Q: The target is a cysteine desulfurase from Lactobacillaceae, with this sequence: MAFEKAVKLLGDTDTYTISSDIKSYALRDLGFTISKRGTYSYEAPLDQKSPFTPAARLKITVSPELDGFKMNTVNQSGTMSVNIFSHDRTAEFTEQLNFILANLIARDVLVKN

The starting binder is this nanobody: EVQLVESGGGLVQPGGSLTLSCAASGFTFNIGPVAWYRQAPGKKRELVAGIIPFNYLTYMDSVKGRFTISRDNAKNSVYLQMNSLRAEDTAVYYCATEYTEDGYATVGSGGDTLWGQGTLVTVSS

Here is the predicted structure of the unmutated complex.
Amino acid sequence: MAFEKAVKLLGDTDTYTISSDIKSYALRDLGFTISKRGTYSYEAPLDQKSPFTPAARLKITVSPELDGFKMNTVNQSGTMSVNIFSHDRTAEFTEQLNFILANLIARDVLVKN
Amino acid sequence: EVQLVESGGGLVQPGGSLTLSCAASGFTFNIGPVAWYRQAPGKKRELVAGIIPFNYLTYMDSVKGRFTISRDNAKNSVYLQMNSLRAEDTAVYYCATEYTEDGYATVGSGGDTLWGQGTLVTVSS
């Protein structure tokens, strides 16, 4: 997928937009790692009961220019998108997703539309 | 060399307390998942307590209120404070984190789980 200004996760009703106030120091404080090309990457389990073998994971990447991002909920291996909103365990996965996204919003990384 | 080293295990009476430590060497902890597991003889290794992104803490039900997990990034260490110990807490305790060959522990990246060698906790009269 290409970097976009706004993203809606598979099966979600909400859209998230990259904040115009985003700062690289906030991304580093939040635990994003930076690649050799300058891309910021963040991955987290959405499965609190099995954090090292999670049934669903959140992946976020932010462009080096801080003007676009990608965001997806994926399976354990990161190879396939998972619709966590229709999943049998949606209550658990969406609770963890919302916790992570609230922290990103509080640090001016994303805006919820 | 990249490793996790647990310490602080020992023999303690029921109702007693121990603090387990887990120090990382060869890499720096990130905000990625770090956890304590335990394995009693003849049983599967089970999650005891964990820290997942943004310092969300999780505990198995039987230790809730008695055990506290914490992380000190300045010391590159994770701790498990165990209070009100019971005979059923007897086990080898392991710390674990996600690790890649580039020397970073990464959050939920699908990297390998790095395990320590374990520290024995025995709760007995």

How does it sit on the target?

A: The structures and binding effects here are computed predictions, not laboratory measurements. Numbering runs sequentially along each chain, not by an antibody scheme.

Target F52, in a loop, lies against binder P33 and A35 from CDR1, framework Y37, and A96, E98 and T113 from CDR3. In CDR2, binder F54 meets target L30, Y42, F99, I100 and N103, while binder I52 and Y56 contact target Q48. CDR3 also reaches the target's strand residues E43, A44 and R57.

Q: What's the binding outcome of N30L/Y56T?

A: A predicted reduction. Binder N30 in CDR1 has no steady contact, whereas Y56 hydrogen-bonds to target Q48 and rests against target F99. The mutant cannot be placed reliably. Losing the aromatic ring is a plausible cause, though this pair does not separate the substitutions.

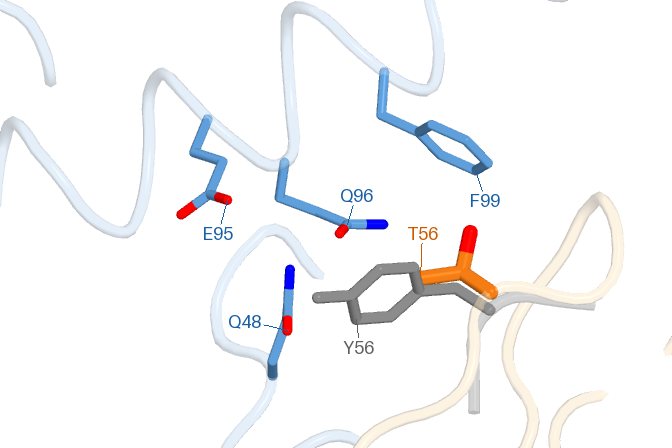
Y56T is shown with the old side chain in gray, the new one in orange, and target Q48, E95, Q96 and F99 in blue. Each close-up shows one of several predicted models, with close polar atoms joined by dashes; the text counts only contacts that most of the models share.

Q: What consequence does T58S have for binding?

A: Predicted binding becomes weaker. Binder T58 in CDR2 only grazes target Q48, and the mutant's position is uncertain. Serine keeps the hydroxyl and drops a methyl group, but so faint a contact does not explain the loss.

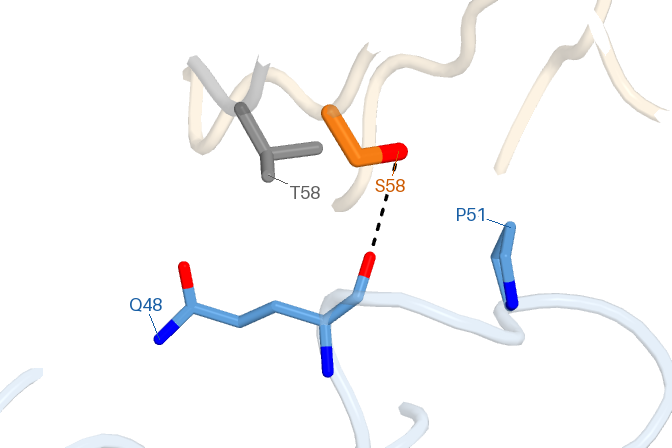
T58S is shown with target Q48 and P51.

Q: What does Y56M/E98Y do to affinity?

A: It reduces the computed affinity. Flexible methionine replaces the ring lying against target Q48 and F99, while a bulky tyrosine replaces the glutamate beside target F52. No dependable pose emerges, and either substitution could be responsible.

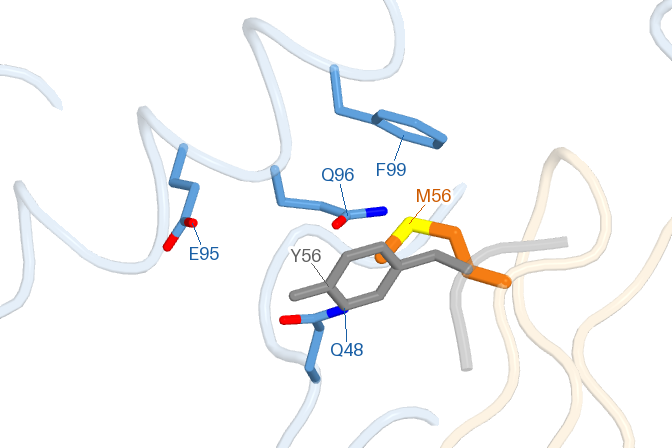
Y56M is shown with target Q48, E95, Q96 and F99.

Q: Is V107H/T113W a stronger binder than the current lead?

A: No, it is predicted to be weaker, so the starting design stays. In CDR3, V107 touches target E43 and A44, and T113 touches target F52. Both replacements are larger and may crowd these surfaces, although the mutant's placement is too uncertain to tell.

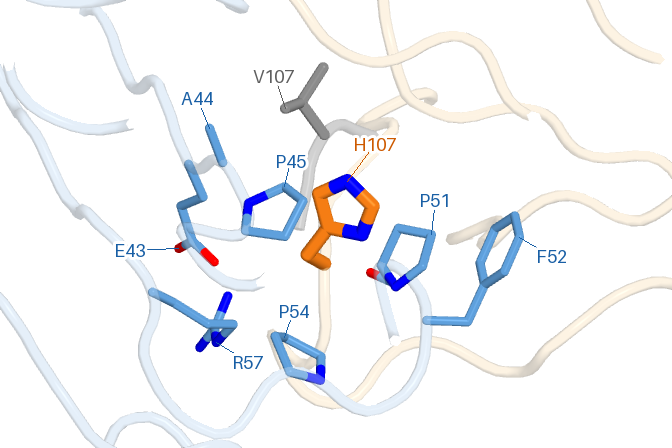
V107H, laid onto the earlier design's pose, is shown with target E43, A44, P45 and R57.

Q: Should G108F/G110R go into the affinity-maturation round?

A: It is optional; predicted binding seems unaffected, and the pair is not kept. In CDR3, position 108 trades a backbone hydrogen bond to target R57 for contact with target E43. Where G110 only skims the surface, R110 bonds to the backbone of target S77 but nears the like charge of target K59. Binder P53 also loses target A44 and P45, so gains and losses may cancel.

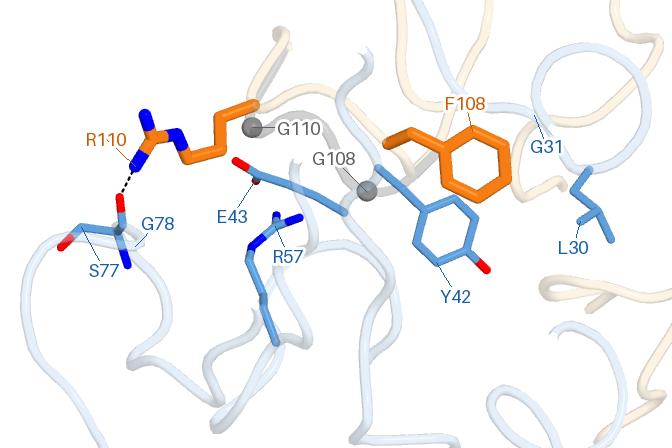
G108F/G110R is shown with target E43, R57 and S77, with the old binder laid onto the new pose.

Q: How would you rate P33A/P53L as a modification?

A: Most likely harmful, by the prediction. Binder P33 lies against target F52, and P53 in CDR2 against target A44 and P45. The mutant has no trustworthy pose. Replacing both prolines may alter loop shape as well as fit, and neither can be singled out.

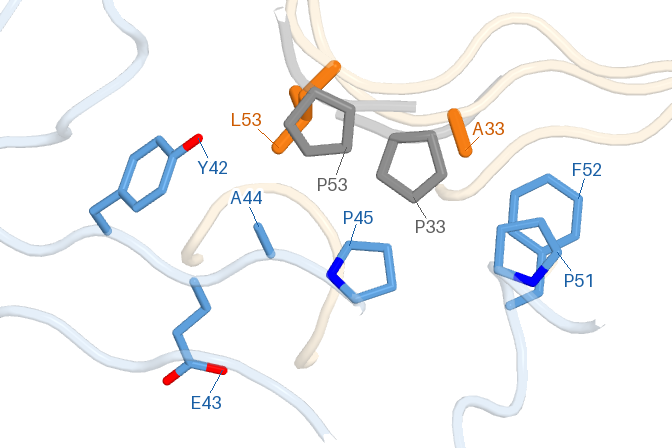
P33A/P53L is shown with target A44, P45, P51 and F52.

Q: What's the outcome of F54R/T113W?

A: A large predicted reduction in binding. Binder F54 occupies a mostly hydrophobic patch around target L30, Y42, F99 and I100, probably a poor home for charged arginine. The mutant cannot be positioned with confidence, and the tryptophan introduced beside target F52 may share the blame.

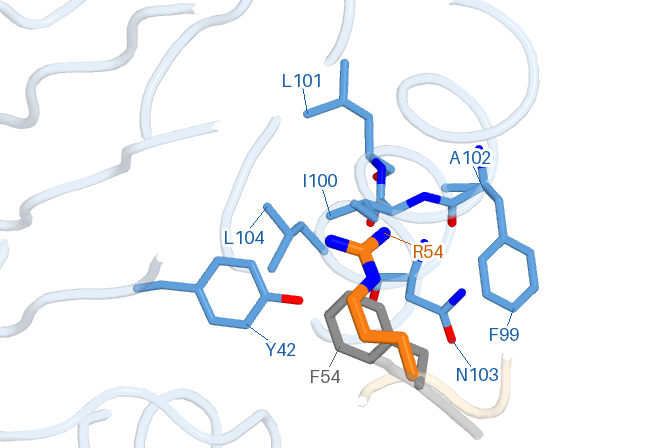
F54R, laid onto the earlier design's pose, is shown with target Y42, F99, I100 and N103.

Q: What consequence does Y56T have on its own?

A: Binding is expected to weaken, so this substitution is damaging even without N30L. Its new contacts are uncertain, but threonine is probably too short to span target Q48 and F99 as tyrosine does.

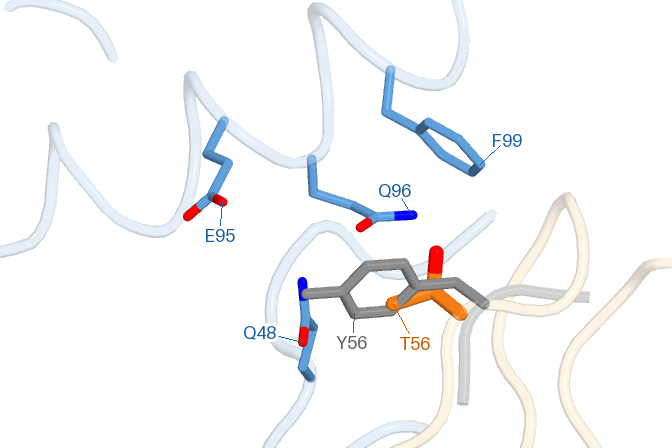
Y56T is shown with target Q48, E95, Q96 and F99.

Q: What does E98R/G110S do to affinity?

A: It raises the predicted affinity, and this mutant becomes the current lead. Binder R98 keeps the contact with target F52, while S110 only brushes target E43. Binder I52 gains target P45, and binder G108 loses its bond to target R57. Arginine may suit an aromatic neighbour better than glutamate does, but the credit belongs to the pair.

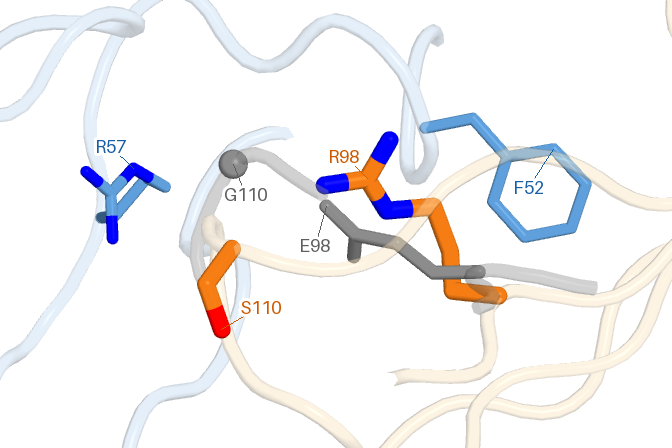
E98R/G110S is shown with target F52 and R57.

Q: Is the I52L mutant a stronger binder than the current lead?

A: Yes, far stronger in the prediction, and it is carried forward. Binder I52 contacts target P45, Q48, P51 and Q96; leucine retains only Q48 and P51. Binder T58 also loses a hydrogen bond to the backbone of target Q48. The contacts do not explain the gain, though leucine, branching farther from the backbone, might fit with less strain.

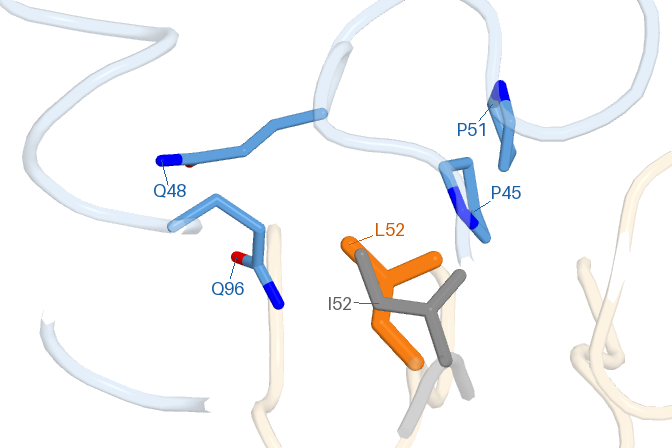
I52L is shown with target P45, Q48, P51 and Q96.

Q: Should F54S/G108V go into the maturation round?

A: No; it seems to undermine predicted binding severely. Small, polar serine is unlikely to fill the hydrophobic patch that binder F54 occupies. Binder G108 only grazes target E43, but valine could restrict the loop. With no reliable pose for the mutant, their shares remain unclear.

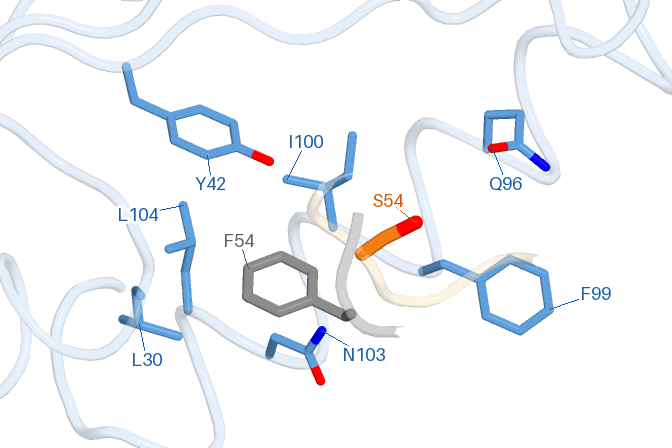
F54S is shown with target L30, Y42, F99, I100 and N103.

Q: How does S109Y rate?

A: Most likely neutral for predicted binding, and it is not kept. In CDR3, S109 lightly touches target E43 and R57. Tyrosine spreads across target E43, A44, P45, P54 and R57 and bonds to the backbone of target P51. However, binder F54 loses target Y42, which may offset the added surface.

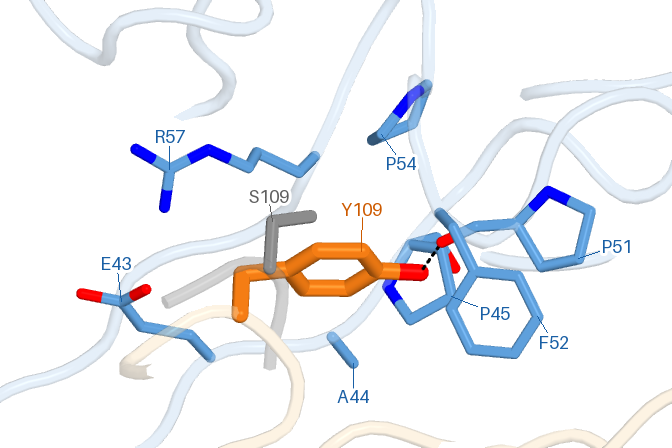
S109Y is shown with target E43, A44, P45, P51, P54 and R57.

Q: What's the binding outcome of P33K/R98M?

A: A large computed reduction. Unlike proline, binder K33 hardly meets target F52. Binder M98 still lies against that residue but lacks the hydrogen bond that R98 makes to its backbone in the current lead. Both substitutions plausibly loosen the hold on the same target residue.

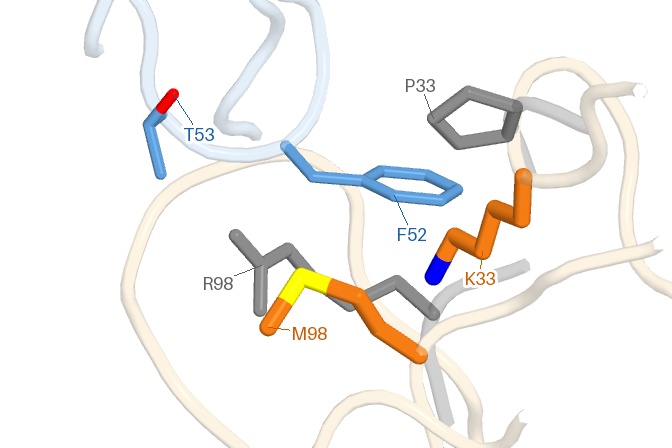
P33K/R98M is shown with target F52 and T53.

Q: What consequence does Y56F have?

A: Essentially none; predicted binding is unchanged, and tyrosine stays. Phenylalanine gives up hydrogen bonds to target Q48 and E95 but lies against target Q48, E95, Q96 and F99. Set beside Y56T, this suggests that the ring matters more than the hydroxyl.

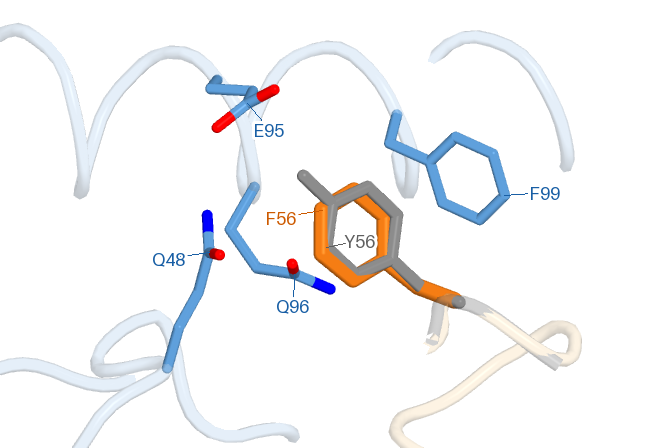
Y56F is shown with target Q48, E95, Q96 and F99.

Q: What does P33W do to affinity?

A: It sharply reduces the modelled affinity. Tryptophan keeps target F52 and adds target P45 and P51, but binder P53 loses its own contact with target P45. The large ring may disturb the surrounding fit, despite reaching more of the target.

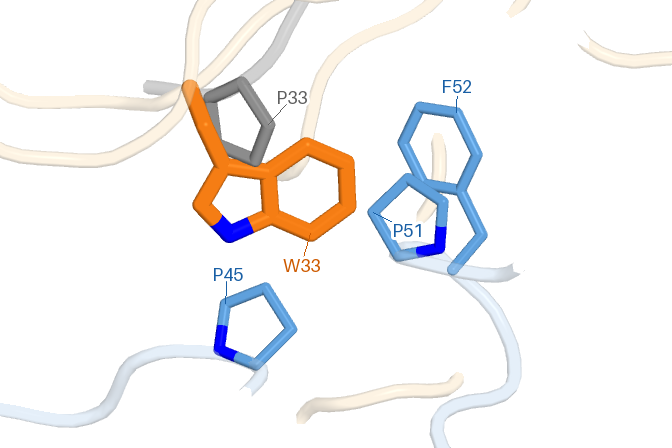
P33W is shown with target P45, P51 and F52.

Q: Is P33I/E101S stronger than the current lead?

A: Yes, it is predicted to bind more strongly, and both substitutions are kept. Binder I33 retains target F52 and adds target P51, perhaps supplying hydrophobic surface without tryptophan's bulk. Binder position 101 in CDR3 has no steady contact before or after, though removing its charge could help indirectly.

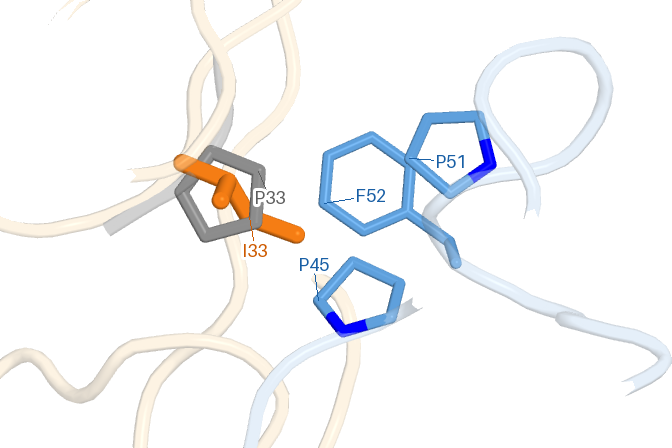
P33I is shown with target P45, P51 and F52.

Q: Should V107N/T113V go into the maturation round?

A: Yes; it seems to boost predicted binding and becomes the current lead. Binder V107 rests against target Y42 and A44, whereas N107 only skims that strand. Binder V113 keeps the contact with target F52, swapping threonine's hydroxyl for a methyl group at similar size. That may suit the aromatic ring, but neither substitution is tested alone.

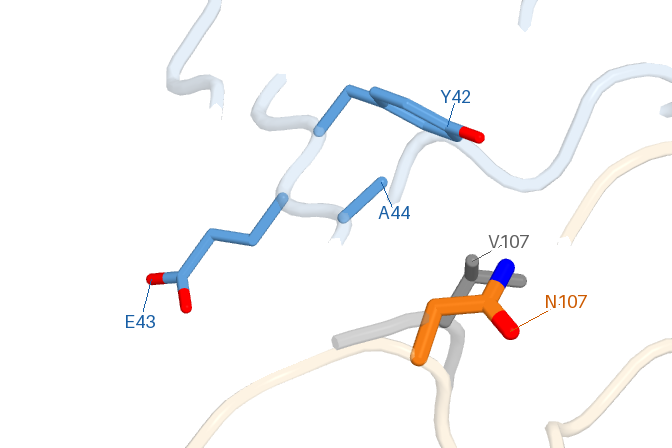
V107N is shown with target Y42, E43 and A44.

Q: How would you rate Y56H/S109K?

A: Most likely harmful to predicted binding, so it is dropped. Binder H56 bonds to target Q96 but loses tyrosine's bonds to target Q48 and E95. In the current lead, binder S109 hydrogen-bonds to target E43 and R57. Lysine forfeits those bonds for one to the backbone of target S77 and puts a positive charge near target R57. Repulsion, the smaller and more polar ring, or both could be responsible.

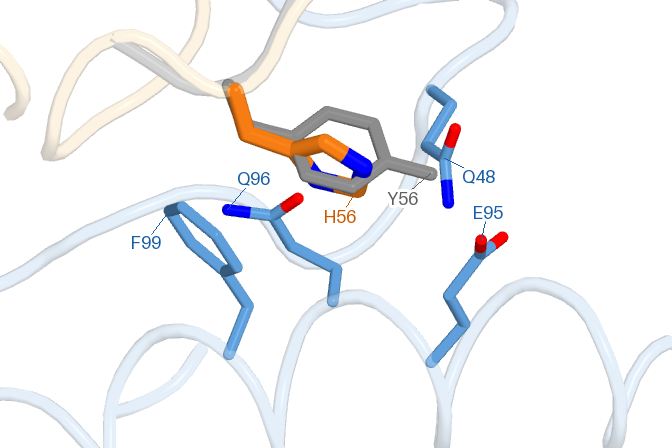
Y56H is shown with target Q48, E95, Q96 and F99.

Q: Which design comes out best overall?

A: The one carrying P33I/I52L/E98R/E101S/V107N/G110S/T113V. It is predicted to bind far better than the start, with a confidently modelled interface.

Its sequence is: EVQLVESGGGLVQPGGSLTLSCAASGFTFNIGIVAWYRQAPGKKRELVAGILPFNYLTYMDSVKGRFTISRDNAKNSVYLQMNSLRAEDTAVYYCATRYTSDGYATNGSSGDVLWGQGTLVTVSS

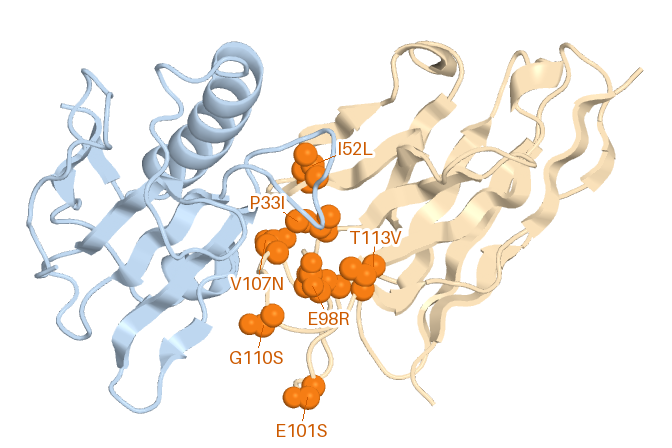
The final complex is shown with the target in pale blue, the binder in pale orange, and side chains that differ from the start as orange spheres.

Q: What does this target want from a binder?

A: The predictions favor a close, largely nonpolar fit around target F52, formed by binder I33, A35, Y37, A96 and V113, with binder R98 bonding to its backbone. In CDR2, they favor leucine at 52 against target Q48 and P51, the clearest gain from a single substitution. They also favor phenylalanine at 54 in the hydrophobic patch, tyrosine or phenylalanine at 56 between target Q48 and F99, and threonine at 58. Serine at binder 109 can bond to target E43 and R57, and tyrosine there offers no clear advantage.

The predictions argue directly against P33W, Y56T and T58S. From paired substitutions, and so less firmly, they also argue against a charged or small polar residue at binder 54, lysine at 33 or 109, and tryptophan at 113.